# Mutating a nanobody against a Kitasatospora putative restriction endonuclease domain

The starting design was a nanobody (VHH) modelled against a putative restriction endonuclease domain-containing protein from Kitasatospora, which it contacted through all three CDRs and part of its framework.

Target sequence: MWSKWMNAPARGWTGEEIGDTEFPFSWELVDGLVTPVPLHDWWHDRVRDSLNAAVRPQAVEPVSVIGPTTLVFDPCNWVRPDMVVYDASGLDVRTTVTLPLRSVLLTVEVVVPATRSTDRFRKPAQYAGGGVPSYWRVERGDDDVPVVHEFRLDPEQGVHLPVAVHEGSLRTELPFPVEIDLKRLVRR

Starting nanobody: QVQLAESGGGLVQAGGSLRLSCAASGRTENIRAMGWFRQAPGKERDFVAGILVLLGATYYADSVKGRFTITRDNYKNTLYLQMDSLKPEDTAVYYCKGLTLTDSGYSTYDVWGQGTLVTVSS

Modelled complex:
């Protein structure tokens, strides 16, 4: 395992070349480099889990919510968003290894200081390049209440453009009608 | 691969209505977004209206808001543009565009139709 992390070939690894190698950390593949996912603090994990719990009951079949999970953008670029909302129609759990991009409705990243530049710049560009229709960037607010920055794929430009900033509450119609009291996501 | 074919263009008097169709064929499950663009003689191709396939969100250029309506029939894989209250400045070749995942499913590219001419007489 350590040679694959430390001794990448010049072309980088593909996710298939990594295979089922066990690392002592969660990872992403960035231009063929095995890149550890930074350790998350309690606020990140609490908000991610609470947000998943708030969104999941509002989804109607075949729409489902999962995360964290791996999305593949090319053989050398594998990304692990904190939460994914997807259309489960036509997916066969017996043959599906990773969630296909064509099924993804929303990706969500809960920002920590170590991932701030990635979540603000690289990941939205990757998600738009893969045709992902919606993106939420969740940032820590001044009073520890999460702030949700909502983005949507623009069919004119093919990029994610800002739609709204949600403070106190999140109300949006996409990927489906969602209403969340953001203040409750950080309660004990 | 995805192919797009427009139809429904023609000559119409100002104030009239016209409905354009764009039939998608091939690997239509790969289409992420669709839209209409138009190009008047001597001008660049301008955005008219668009739709996100799975989410159904619609987008309109300011010049057509309230007059044009974009819809999509998921079963027929056909995009429509209903054009009401037509003006002479709407005269253009109208193109259908699809933002489409590659067959590998990893990235997107644009697919264009051949265009259909709309002429609005005063």
């Amino acid at each position: 395992m350590w040679s694959k992390w430390m001794n990448a070939p010049a072309r980088g690894w593909t996710g298939e070349e990594i295979g089922d190698t066990e690392f002592p950390f969660s990872w992403e593949l960035v231009d063929g480099l095995v890149t550890p996912v930074p350790l998350h603090d309690w606020w990140h994990d609490r908000v991610r889990d609470s947000l998943n719990a708030a969104v999941r009951p509002q989804a109607v079949e075949p729409v489902s919510v999962i995360g964290p999970t791996t999305l593949v953008f090319d053989p050398c670029n594998w990304v692990r968003p904190d939460m994914v909302v997807y259309d489960a129609s036509g997916l066969d759990v017996r043959t599906t290894v990773t969630l296909p991009l064509r099924s993804v409705l929303l990706t969500v990243e809960v920002v920590v200081p170590a991932t701030r530049s990635t979540d603000r710049f690289r990941k939205p560009a990757q998600y738009a390049g893969g045709g992902v229709p919606s993106y939420w960037r969740v940032e820590r607010g001044d009073d520890d209440v999460p702030v949700v920055h909502e983005f949507r794929l623009d069919p004119e430009q093919g990029v994610h453009l800002p739609v709204a900033v949600h403070e106190g509450s999140l109300r949006t119609e996409l990927p489906f009608p969602v209403e969340i009291d953001l203040k409750r996501l950080v309660r004990r | 691969q995805v192919q797009l074919a427009e139809s429904g263009g023609g000559l119409v008097q100002a104030g009239g209505s016209l409905r354009l169709s764009c039939a998608a064929s091939g690997r239509t499950e790969n289409i992420r977004a669709m839209g209409w663009f138009r190009q008047a003689p001597g001008k660049e191709r301008d955005f008219v209206a668009g739709i996100l396939v799975l989410l159904g969100a619609t987008y309109y250029a300011d010049s057509v808001k309230g007059r044009f309506t974009i819809t999509r029939d998921n079963y027929k894989n056909t995009l429509y543009l209903q054009m009401d209250s037509l003006k002479p400045e709407d005269t253009a070749v109208y193109y259908c565009k699809g933002l489409t995942l590659t067959d590998s499913g990893y990235s997107t590219y644009d697919v264009w139709g051949q265009g259909t001419l709309v002429t609005v007489s005063s």

Residues are numbered sequentially along each chain, not by an antibody scheme. All structures and effects on binding here were computed predictions, not measurements.

In CDR1, Arg32 lay against target Arg102 and Gly131 and hydrogen-bonded to the Arg102 backbone. CDR2 spread Leu52, Leu54 and Leu55 over a largely hydrophobic surface that included target Leu105, Pro133, Leu153 and Leu174. The binder's Phe37, Phe47, Tyr59, Lys97 and Leu99 gathered around the target stretch from Arg152 to Glu156. Further along CDR3, Tyr106 covered target Val72 to Pro75, while Thr108 hydrogen-bonded to the backbone of target Gly129.

Each design was made from, and compared with, the best one so far, which I call the template.

## 1. R32A + L55Y

The pair R32A + L55Y was predicted to bind far worse and was dropped. No reliable pose emerged, so any explanation rests on the old contacts. Alanine could not make Arg32's hydrogen bond to target Arg102, and tyrosine may have been too bulky for Leu55's place among target Leu105, Pro133, Leu174 and Pro175. Either could have been responsible.

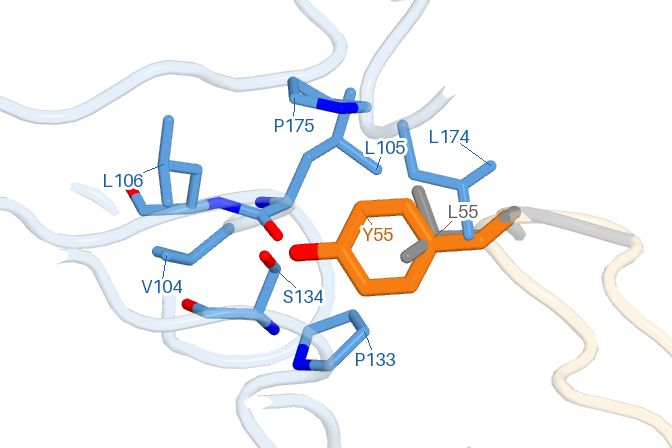
L55Y laid onto the template's pose near target Leu105, Pro133, Leu174 and Pro175, with the old side chain gray, the new one orange and target residues blue. Here and below, any dashes link polar atoms that lie close in one sampled model; only those that persist from model to model count as bonds in the text.

## 2. Y106H + S107Q

With Y106H + S107Q, predicted binding was about the same, and the template did not change. His106 kept tyrosine's contacts with target Phe73, Asp74 and Pro75 but lost Val72. Ser107 had only grazed target Gly129, and glutamine did little more, brushing Phe73 as well. A smaller ring seemed tolerable at 106, at least alongside this glutamine.

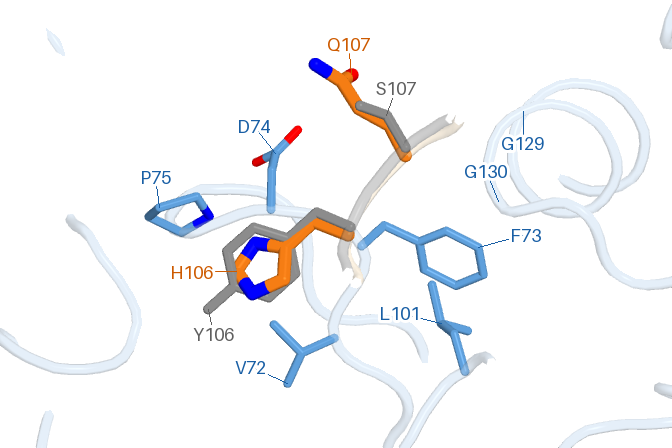
Y106H + S107Q with target Val72 to Pro75 and Gly129.

## 3. L52Y + L54I

L52Y + L54I came out far behind in the prediction. In the template, Leu52 rested on target Arg152, Leu153 and Pro155, and Leu54 on target Leu105. The mutant could not be placed with confidence. A large phenol at 52 or a beta-branched side chain at 54 might have spoiled that fit, but their effects could not be separated.

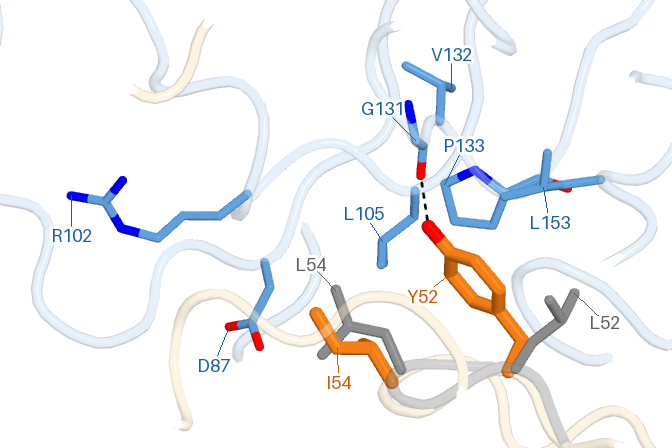
L52Y + L54I with target Leu105, Pro133 and Leu153.

## 4. R32Y

On its own, R32Y was expected to be a much weaker binder. Its docking was uncertain, but the single mutation showed that this position mattered. A rigid aromatic ring probably could not copy the way arginine lay along target Arg102 and Gly131 while donating a hydrogen bond to the backbone.

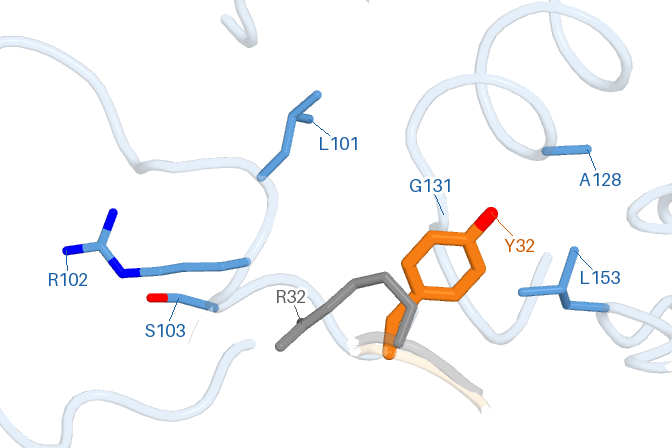
R32Y superimposed on the template's pose, near target Arg102 and Gly131.

## 5. G50R + L99F

G50R + L99F scored far below the template. Gly50 had sat just within reach of target Pro155, and Leu99 had leaned on target Leu153. Both mutations added bulk beside the same target segment, so crowding was a plausible cause, though there was no dependable model of the complex to confirm it.

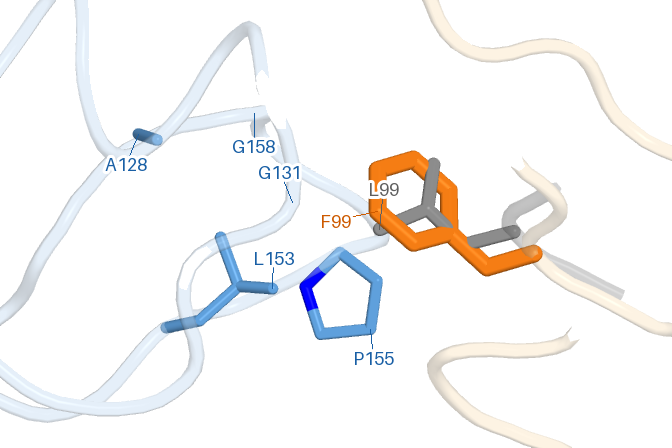
L99F with target Leu153 and Pro155.

## 6. A57N

The mutation A57N was expected to reduce affinity and was not kept. Ala57 had made only glancing contact with target Arg152 and Leu174, and the asparagine design had no trustworthy pose. Those light contacts did not explain the loss, although a larger, polar group may have been awkward there.

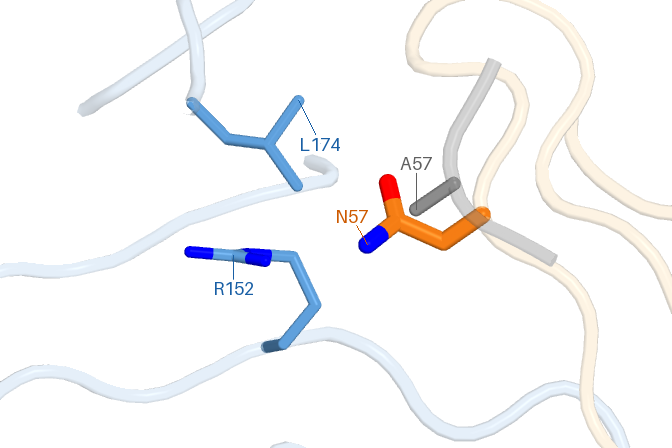
A57N with target Arg152 and Leu174.

## 7. R32H + L101R

Combining R32H + L101R gave a design predicted to bind far worse. The binder's Arg32 and Leu101 had both pressed against target Arg102, and the new arrangement was unresolved. Histidine may have been too short for the backbone hydrogen bond, while arginine at 101 would have brought a positive charge next to a positive target residue.

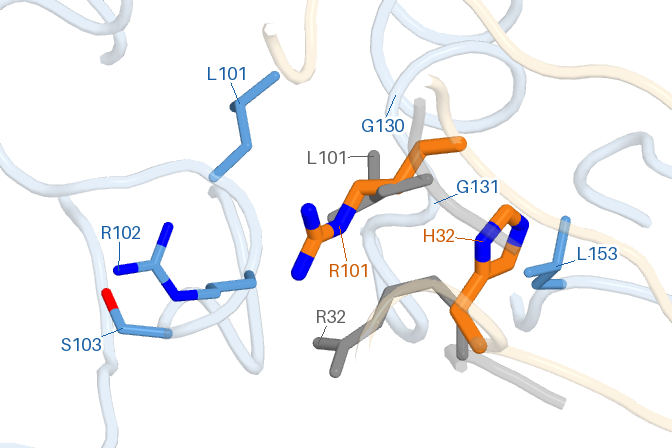
R32H + L101R with target Leu101, Arg102 and Gly131.

## 8. I51A + L52G

The prediction put I51A + L52G far behind, with no convincing placement on the target. Ile51 had hardly reached target Pro155, whereas Leu52 had been seated on Arg152, Leu153 and Pro155. Glycine removed that side chain entirely, making it the likelier culprit, although trimming Ile51 could also have loosened CDR2.

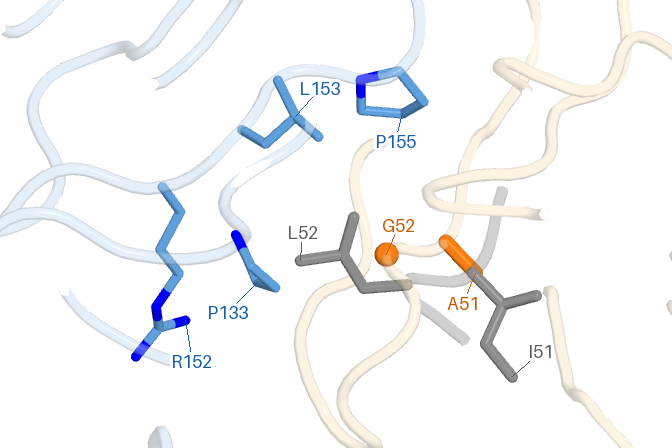
I51A + L52G with target Pro133, Arg152, Leu153 and Pro155.

## 9. L55F

L55F alone scored far below the template, which was still the starting design. Leucine had nestled among target Leu105, Pro133, Leu174 and Pro175, but phenylalanine yielded no reliable complex. Together with the tyrosine in design 1, this suggested that hydrophobicity was not enough and that an aromatic ring fitted the patch poorly.

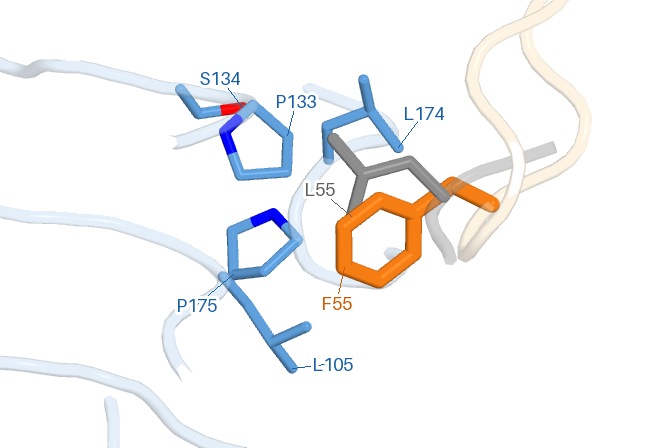
L55F with target Leu105, Pro133, Leu174 and Pro175.

## 10. S107R

S107R was predicted to bind better, and this design became the template. Where serine had merely skimmed target Gly129, arginine formed a salt bridge with target Asp74. The uncharged glutamine in design 2 had made no such link, so the gain probably came from combining reach with positive charge.

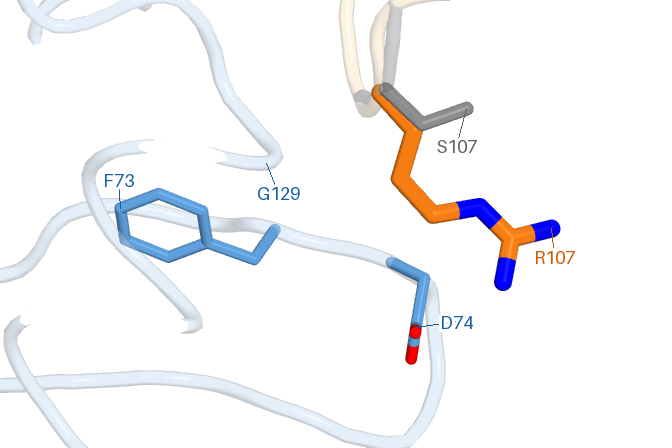
S107R with target Phe73, Asp74 and Gly129.

## 11. A33V + L55I

A33V + L55I was expected to be a much stronger binder, and both mutations joined Arg107 in the template. Their partners stayed the same: target Pro155 for Val33, and target Leu105, Pro133, Leu174 and Pro175 for Ile55.

Elsewhere, the binder's Phe47 picked up target Pro155, Leu52 reached target Pro133, and Arg107 made a main-chain hydrogen bond with the backbone of target Phe73. Tyr59 lost its hydrogen bond to the backbone of target Leu153. The beta-branched side chains may have seated the whole interface more snugly, but neither could be credited alone.

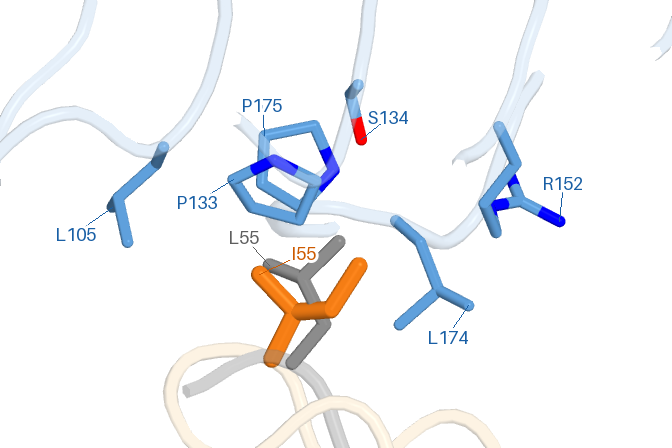
L55I with target Leu105, Pro133, Leu174 and Pro175.

## 12. Y59R + K97Q

Y59R + K97Q came out ahead in the prediction and was carried forward. Tyr59 had lain on target Arg152 and Pro155. Arginine instead ran along target Asp154, Pro155 and Glu156, forming salt bridges with the acidic side chains. Lys97 by then only brushed target Pro155, and glutamine made no consistent contact. Charge pairing looked like the source of the gain, though Y59R was not tried separately.

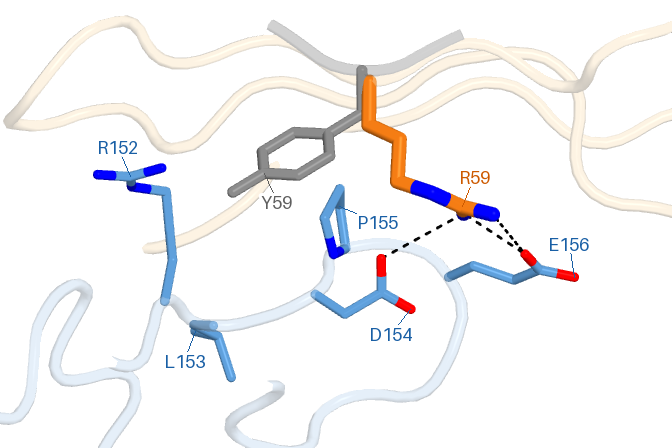
Y59R with the target stretch from Arg152 to Glu156.

## 13. L52R

L52R was expected to reduce affinity sharply, so the leucine stayed. It had been contacting target Pro133, Arg152, Leu153 and Pro155, and the arginine design could not be docked convincingly. A charged group was probably costly on this mostly nonpolar surface, especially beside target Arg152.

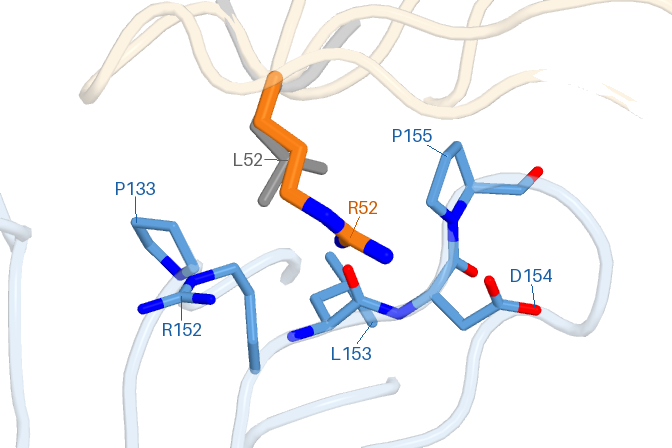
L52R overlaid on the template's pose, near target Pro133, Arg152, Leu153 and Pro155.

## 14. I51V

I51V scored about level with the template and was not adopted. Isoleucine and valine each made only marginal contact with target Pro155, so removing a methylene group apparently changed little at the interface.

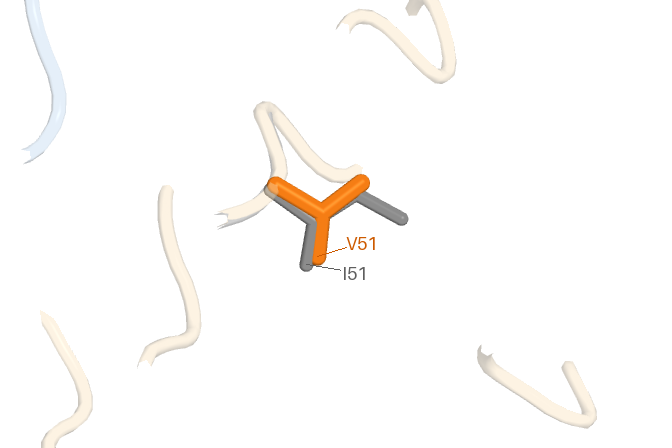
I51V, with no target residue close enough to be drawn.

## 15. L52N

With L52N, the nanobody was predicted to bind far worse. Asparagine retained target Pro133 but lost Arg152, Leu153 and Pro155, and the binder shifted position. Its Leu101 also came away from target Leu101, and Arg107 lost the backbone hydrogen bond with target Phe73. Since asparagine is close to leucine in size, the result pointed to a need for nonpolar packing at 52.

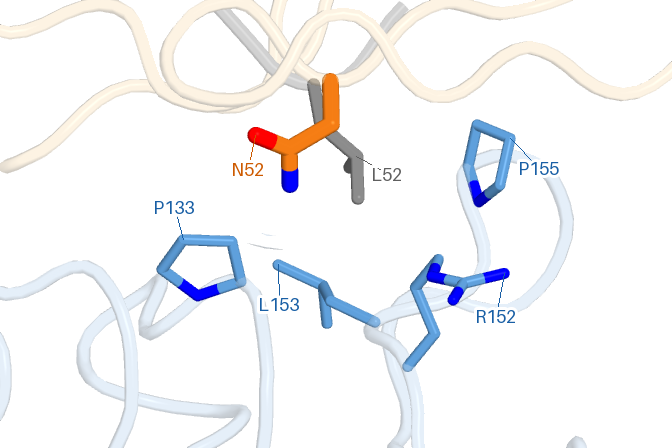
L52N with target Pro133, Arg152, Leu153 and Pro155.

## 16. L101P

L101P was expected to be a weaker binder and was set aside. The binder's Leu101 had rested against target Leu101, Arg102 and Gly130, whereas proline held no lasting contact. Arg107's backbone hydrogen bond with target Phe73 also disappeared, perhaps because proline reshaped CDR3. New contacts from Leu54 to target Pro133 and from Ile55 to target Leu105 evidently did not compensate.

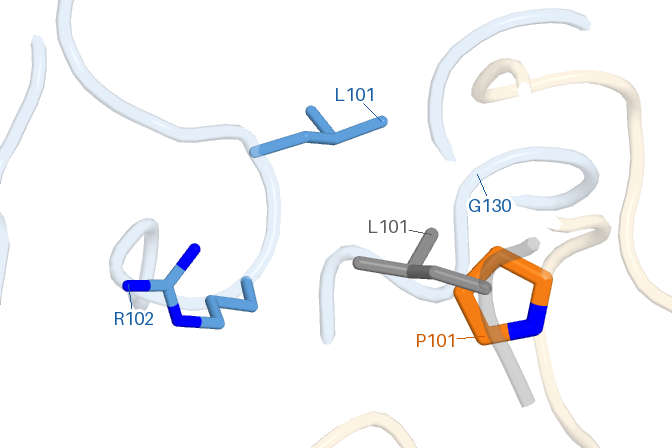
L101P with target Leu101, Arg102 and Gly130.

## The best design and what the target favored

Design 12 was the best overall, carrying A33V + L55I + Y59R + K97Q + S107R. It was predicted to bind far better than the starting nanobody, and its interface was modelled with confidence.

Final nanobody: QVQLAESGGGLVQAGGSLRLSCAASGRTENIRVMGWFRQAPGKERDFVAGILVLIGATRYADSVKGRFTITRDNYKNTLYLQMDSLKPEDTAVYYCQGLTLTDSGYRTYDVWGQGTLVTVSS

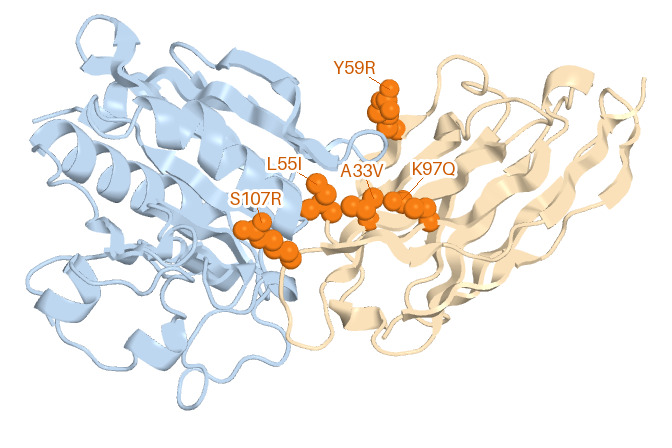
The whole final complex, with the target pale blue, the binder pale orange and side chains that differ from the start as orange spheres.

The predictions favored a core of modestly sized aliphatic side chains. On the binder, Leu52 lay against target Pro133, Arg152, Leu153 and Pro155, with Leu54 on target Leu105. Ile55, on target Pro133, Leu174 and Pro175, and Val33, on target Pro155, together brought the largest predicted gain.

Around that core, they favored arginine where it could reach an acidic partner: position 107 for target Asp74 and, probably, position 59 for target Asp154 and Glu156. They also favored keeping the binder's Arg32 and Leu101 against target Arg102. A ring at 106 and Thr108's hydrogen bonding to target Gly129 completed the CDR3 contact, although Thr108 was never varied.

The clearest things to avoid in the binder were a polar or charged residue at 52, an aromatic ring at 55, tyrosine at 32, asparagine at 57 and proline at 101. Tyrosine or glycine at 52 and extra bulk at 50 and 99 also looked unfavorable, but those appeared only in paired mutations.